A minibinder against a carboxymuconolactone decarboxylase family protein

The starting design was a 69-residue, three-helix minibinder that lay mainly with its second and third helices against the target, a carboxymuconolactone decarboxylase family protein from the Terrabacteria group. All structures and binding effects described here were computed, and none was measured.

Target sequence: MPRLPLLPAEAEDEAVAEAFRTFREEGREPIALYRTLAHAPRMLRAFSATARGVRHDAGTPRALRELVILRTAELTGSVYEYSHHWPMAVSVGVSEEKLGALSSWETSDLFSASERAALRCADEVHRVGVTDETFAELQAHFDSEAVIEVVLTAAFYQAVARTLQALAIEVEPAYERYVPAWER

Starting binder: SEELRKLFDEAVEEIAKEFGMSPQHAMEIFLDGVESLKKDLKKEGKEIDEEPVIKKVAARFFKVFESRN

A model of the two together, with the target as the first chain:
């Protein structure tokens, strides 16, 4: 059961309307996360700006960032985060084989050296213990801007997953097809 | 071209159908892939032509849909 009600898709608050505008321009309903965060309009505005930045305003390949996001969803057990990002990952070029192997990335040969560095970083961000060895591995593949993008993508989606869990936000029917294997 | 527009429309319709979403939402997901591929090609110093990009993104989805039928 959701712990807070979903606020209406028709927003009267200016900050909420601004955050919802992307969804309306795409001809779809604002997602449950946004309709829940709409209880705090100014915080929703800040949240949506960061989420947009991680998704669209970065130099690293989008496929790399989606792998980090989906791995973070696996580590946190966030069915919502996984289901929402699965079709985006396909769109940006993550193969279905890679998606299926993500839970065992350490023993899979499907991931490049740079992808493995980013995934190891995501795992260690989850454990709140990024090691010097993993950071050196990141620097071997990424410049400082890209290192920040990998770390921040992982850390931000940890926050997203934990917010979803704390508020008991449920997957919308439109995303139920892409729930992860651990939930099926 | 007419062929390319037909491919684009077909891909968007199949994404909408397969994922249970509106055609506009499916178009935005498809365009995310187009934007991503263009950025990757630009970083590689390659020419960016619309037709090969749209075909490649569409193929990503058709592969997924075929594997599930």
């Amino acid at each position: 059961m959701p712990r807070l009600p979903l606020l209406p898709a028709e927003a009267e608050d200016e900050a909420v309307a601004e955050a919802f505008r992307t969804f309306r321009e795409e001809g779809r309903e604002p997602i449950a996360l946004y309709r829940t965060l709409a209880h705090a309009p100014r915080m929703l505005r800040a949240f949506s700006a960061t989420a947009r930045g991680v998704r669209h305003d970065a130099g690293t390949p989008r496929a790399l960032r989606e792998l980090v996001i989906l791995r973070t969803a696996e580590l946190t057990g966030s069915v919502y985060e996984y289901s929402h990002h699965w079709p985006m990952a396909v769109s940006v070029g993550v193969s279905e084989e890679k998606l299926g192997a993500l839970s065992s990335w350490e023993t899979s040969d499907l991931f490049s050296a740079s992808e493995r560095a980013a995934l190891r970083c995501a795992d260690e961000v989850h454990r709140v213990g990024v090691t010097d060895e993993t950071f050196a591995e990141l620097q071997a593949h990424f410049d400082s801007e890209a290192v920040i993008e990998v770390v921040l993508t992982a850390a931000f989606y940890q926050a997203v997953a934990r917010t979803l869990q704390a508020l008991a936000i449920e997957v919308e029917p439109a995303y139920e097809r892409y729930v992860p294997a651990w939930e099926r | 071209s007419e062929e390319l527009r037909k491919l684009f429309d077909e891909a968007v319709e199949e994404i909408a159908k397969e994922f249970g979403m509106s055609p506009q939402h499916a178009m935005e997901i498809f365009l995310d892939g187009v934007e991503s591929l263009k950025k990757d090609l630009k970083k590689e110093g390659k020419e960016i032509d619309e037709e090969p990009v749209i075909k490649k993104v569409a193929a990503r989805f058709f592969k997924v849909f075929e594997s599930r039928n």

The binder's second helix ran from target Glu26 and Arg28 to the region around Arg62, which formed a salt bridge with binder Asp32. The third helix covered the target's Trp86, Val90, Ser91 and Glu96, while the end of the first reached its Arg177 and Tyr178.

Tryptophan in place of Ser36, together with leucine in place of Arg60, left the design a far weaker predicted binder. Ser36, on the second helix, had rested against target Val92, and Arg60, on the third, had hydrogen-bonded to the backbone of target Ser91. The variant could not be placed reliably on the target, and neither edit could be blamed alone.

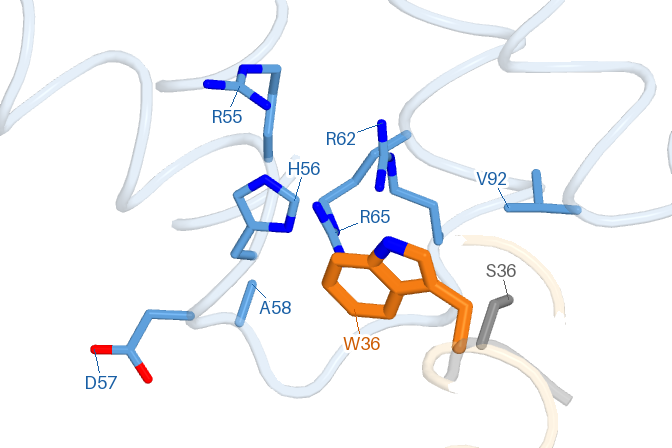
Tryptophan in place of Ser36, with the old side chain gray, the new one orange, and target residues including His56, Arg62 and Val92 blue. Each close-up shows one of several predicted models, with close polar atoms joined by dashes; a bond that most other predictions lack is treated as absent in the text.

It seemed that arginine in place of His25, with glutamate in place of Arg68, left predicted affinity far below the starting design's. His25 had hydrogen-bonded to target Arg28, and Arg68 had formed a salt bridge with target Glu96. No dependable binding arrangement emerged. Either edit could have brought like charges together, but their effects were not separated.

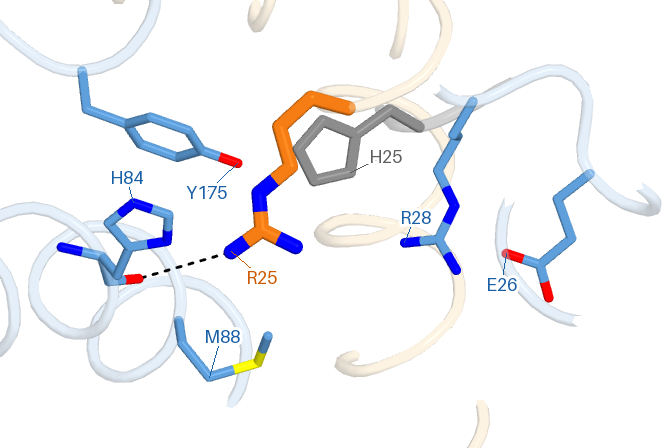
Arginine in place of His25, near target Glu26, Arg28 and Tyr175.

Asparagine in place of Arg60 gave a poorer predicted binder than the running best, still the starting design. The arginine had lain against target Gly93 while bonding to the Ser91 backbone. Perhaps the shorter side chain held that spot less well in this setting, but the variant's position was too uncertain to tell.

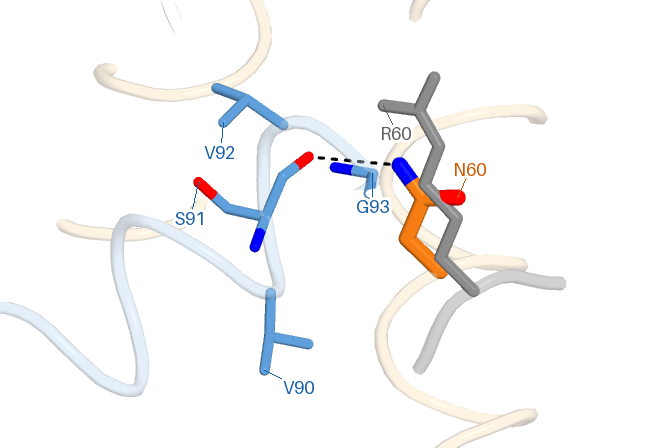
Asparagine in place of Arg60, beside target Val90, Ser91, Val92 and Gly93.

With leucine in place of His25, the binder was expected to hold the target more tightly, and this became the running best. Leucine gave up the histidine's hydrogen bonds to target Glu26 and Arg28 but stayed against Tyr175, suggesting that a nonpolar partner for that ring mattered more. Nearby contacts also rearranged, with binder Met21 taking over from Phe19 in packing against target Tyr178.

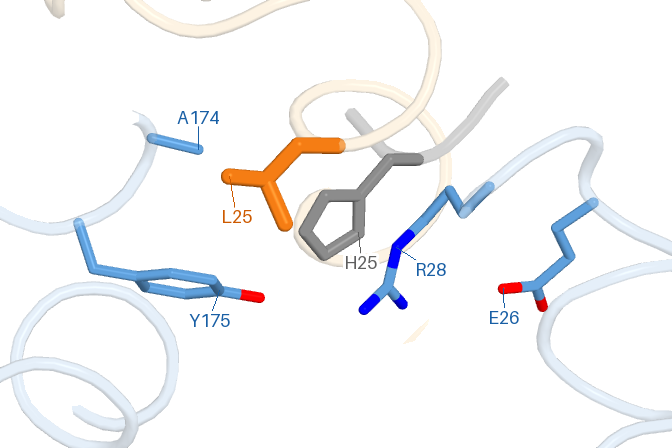
Leucine in place of His25, with target Glu26, Arg28, Ala174 and Tyr175.

Phenylalanine in place of Glu28, on the second helix, raised modelled affinity and was carried forward. The glutamate had made salt bridges with target Arg28 and Arg55, but also sat close to the negative charge of Glu26. The ring lay against the target's Glu26, Arg28 and Met88. Broader packing and relief from repulsion probably outweighed the lost bridges.

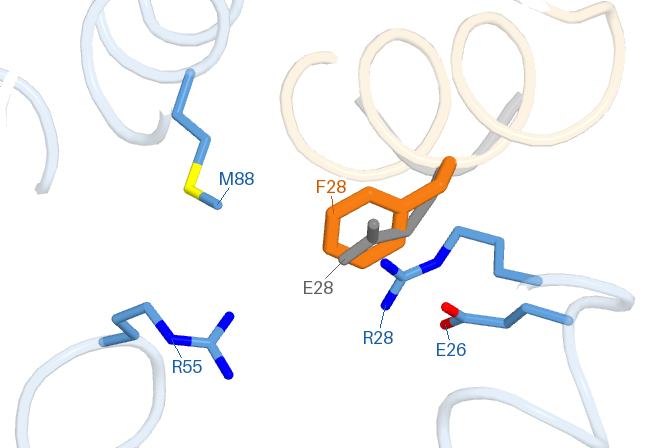
Phenylalanine in place of Glu28, among target Glu26, Arg28, Arg55 and Met88.

Leucine in place of Met21 left the binder much weaker in the prediction. Both side chains reached target Tyr178 from the loop between the first two helices, yet binder Val64, on the third, lost touch with target Trp86. Branched leucine may have fitted less easily than flexible methionine and shifted the binder, though the local contacts did not explain so large a drop.

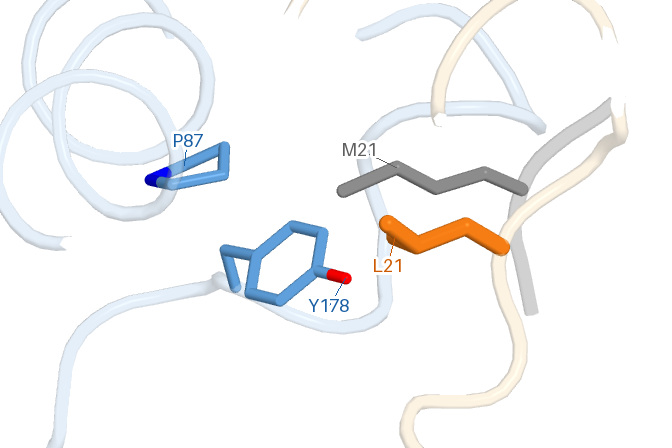
Leucine in place of Met21, next to target Pro87 and Tyr178.

Lysine in place of Arg60 appeared to leave computed affinity far lower. The arginine had met target Ser91 and Gly93, whereas the lysine variant had no trustworthy placement. Since both side chains are positive, charge alone was apparently not what this position supplied.

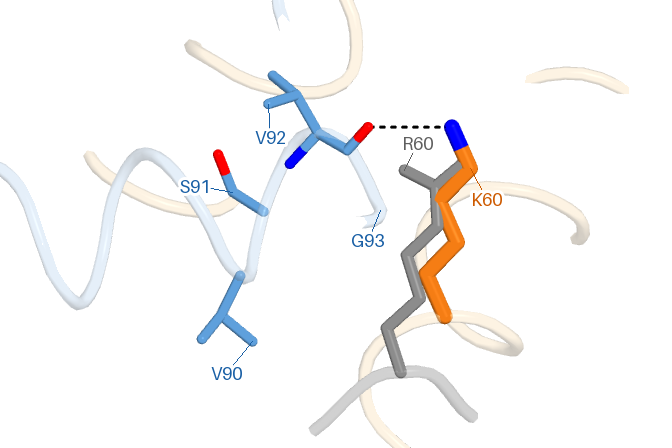
Lysine in place of Arg60, by target Val90, Ser91, Val92 and Gly93.

Asparagine in place of Ile29 made for a far poorer predicted binder than the running best. This second-helix position kept its contact with target Pro87 and its backbone hydrogen bond to Ser91, although binder Gly33 lost its own bond to that serine. The likely cost was putting an amide, which needs water or hydrogen-bond partners, against a nonpolar proline ring.

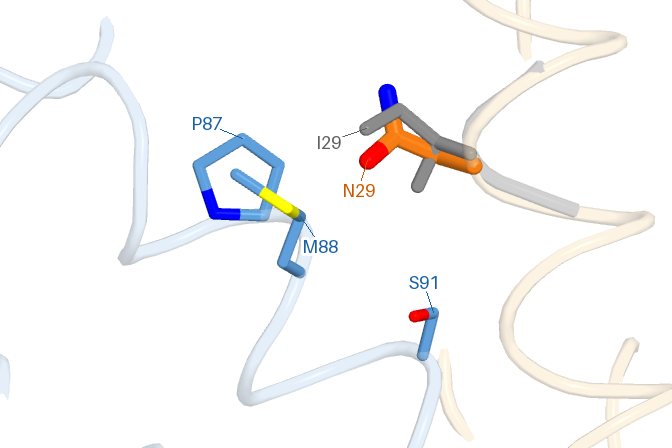
Asparagine in place of Ile29, with target Pro87, Met88 and Ser91.

Once leucine stood in place of Phe61, the binder was predicted to hold the target much more loosely. The ring had extended from the third helix onto target Val90 and Ser91, and without it no convincing complex formed. Leucine is also hydrophobic, so the ring's size or flat shape presumably mattered.

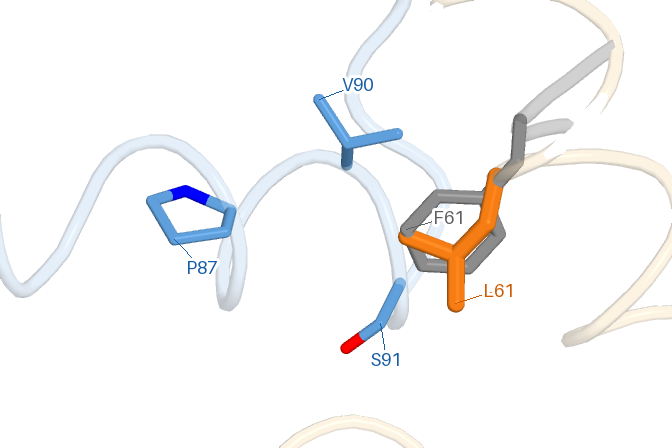
Leucine in place of Phe61, near target Pro87, Val90 and Ser91.

Tyrosine in place of Phe28 kept predicted affinity about unchanged, so phenylalanine stayed. The new ring still lay against target Glu26 and Arg28, gaining a hydrogen bond to Arg55 while losing contact with Met88. That looked like a roughly even trade.

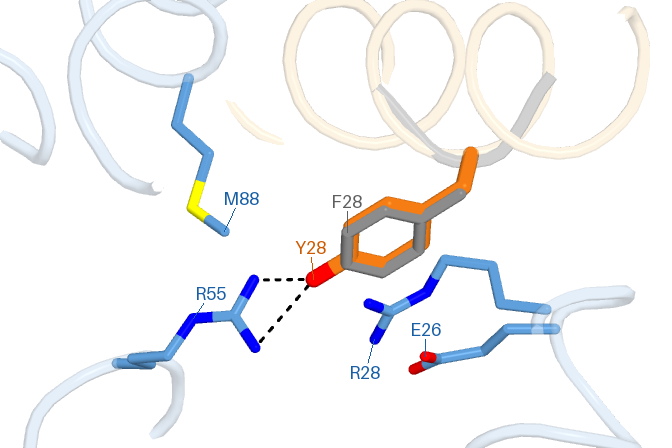
Tyrosine in place of Phe28, among target Glu26, Arg28, Arg55 and Met88.

Lysine in place of Leu31 left the design a stronger predicted binder and the new running best. Neither residue made a lasting contact with the target, and binder Ser67 lost its hydrogen bond to target Glu96, so the contacts did not explain the gain. Lysine may simply have suited this part of the second helix better.

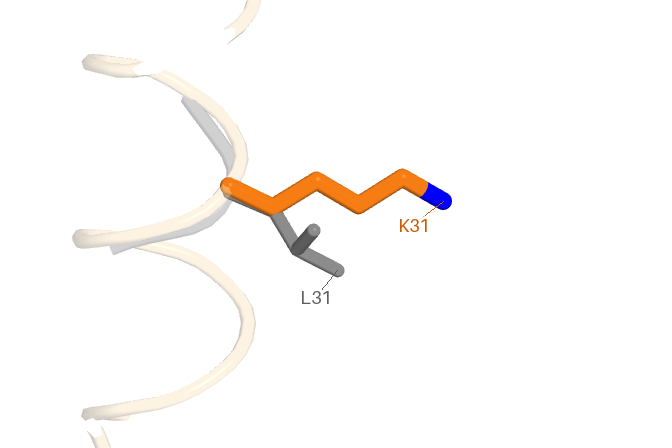
Lysine in place of Leu31, with no target residue close enough to draw.

It seemed that glutamate in place of Phe61, with alanine in place of Arg68, left expected affinity far lower. No reliable arrangement was found. The first edit put a charge where the ring had covered target Val90, and the second removed a side chain that had lain on target Trp86 and paired with Glu96. Either could have done the damage.

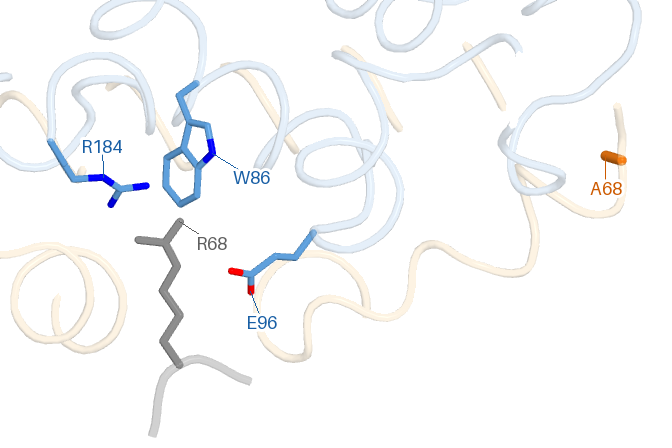
Alanine in place of Arg68, laid onto the earlier design's pose, with target Trp86, Glu96 and Arg184.

Glutamate in place of Leu25 gave a poorer binder than the running best, as modelled. Where leucine had sat against target Tyr175, glutamate only grazed that ring and Arg28, forming no salt bridge. Elsewhere, binder Ser67 regained its bond to target Glu96, while binder Lys39 lost one to the backbone of target Ala58. As with histidine, a polar residue seemed less suitable here than leucine.

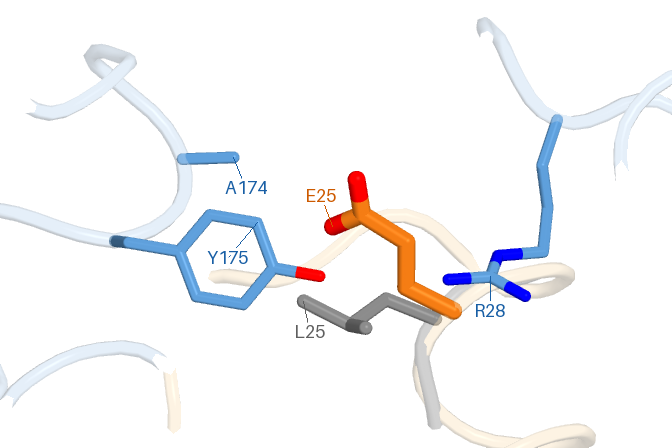
Glutamate in place of Leu25, near target Arg28, Ala174 and Tyr175.

With leucine in place of Glu18, the binder was predicted to bind more tightly, and the edit was kept. By then this first-helix glutamate had no persistent contact with the target, and leucine made none either. Binder Lys43 settled against target Gly59, and binder Arg68 was no longer near the like charge of target Arg184, so any benefit was probably indirect.

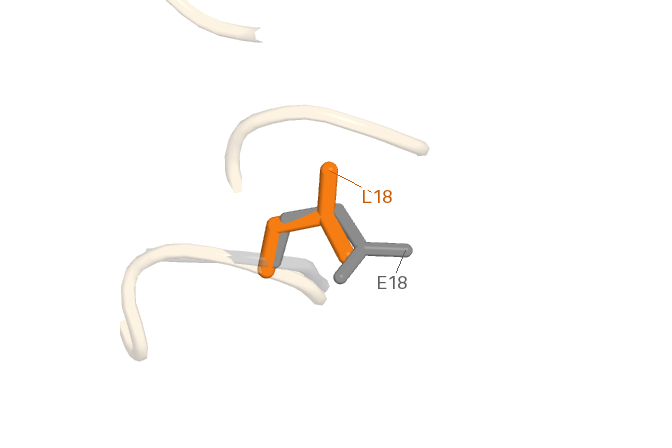
Leucine in place of Glu18, with no target residue near enough to show.

Asparagine in place of Arg60, combined with tryptophan in place of Phe65, raised predicted affinity, and both edits were kept. Asn60 preserved the hydrogen bond to the target's Ser91 backbone and the contact with Gly93, while neither residue at binder position 65 steadily touched the target. The second helix adjusted: Phe28 met target Met88, and Asp32 and Glu35 engaged target His56, while Ile29 and Gly33 lost their backbone bonds to target Ser91. Asparagine alone had fared worse in the starting design, so its effect probably depended on the tryptophan, the intervening edits, or both.

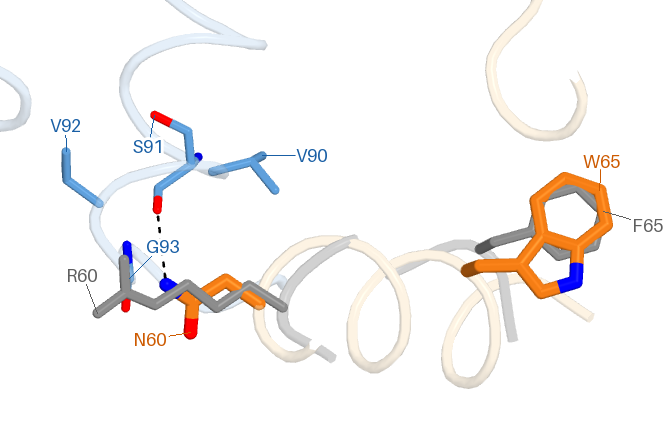
Asparagine in place of Arg60 and tryptophan in place of Phe65, with target Val90, Ser91, Val92 and Gly93.

That variant was the best overall, predicted to bind far better than the starting design and with a confidently modelled interface. It carried Leu18, Leu25, Phe28, Lys31, Asn60 and Trp65.

Final binder: SEELRKLFDEAVEEIAKLFGMSPQLAMFIFKDGVESLKKDLKKEGKEIDEEPVIKKVAANFFKVWESRN

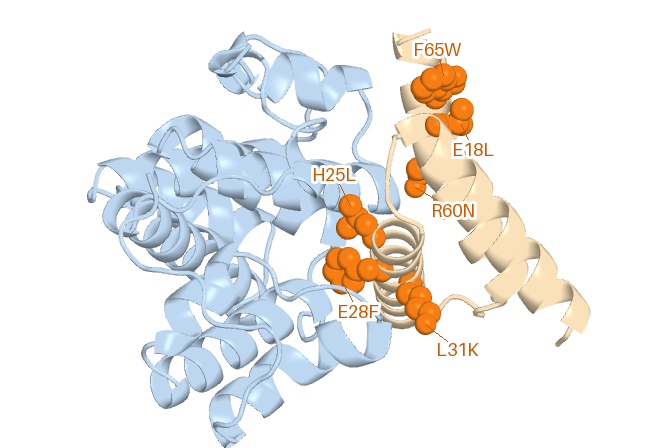
The whole final complex, with the target pale blue, the binder pale orange, and side chains that differ from the start as orange spheres.

For this target, the predictions favored a largely nonpolar set of central contacts. On the binder's second helix, that meant leucine at 25 against target Tyr175, phenylalanine or tyrosine at 28 across target Glu26 and Arg28, and isoleucine at 29 on target Pro87. They also favored methionine at 21 against target Tyr178 and phenylalanine at 61 over target Val90 and Ser91. Polar contacts bordered these, with binder Asp32 pairing with target Arg55 and Arg62, and binder Arg68 with target Glu96, though neither was tested alone. Binder position 60 appeared to need a hydrogen-bond donor for the target's Ser91 backbone, either arginine or, in the final setting with Trp65, asparagine. Away from direct contact, Leu18 and Lys31 were preferred.

The predictions went against glutamate at 25 and asparagine at 29, where a polar group replaced nonpolar packing. They also went strongly against the seemingly conservative choices of leucine at 21 or 61 and lysine at 60, suggesting that side-chain shape mattered there beyond hydrophobicity or charge.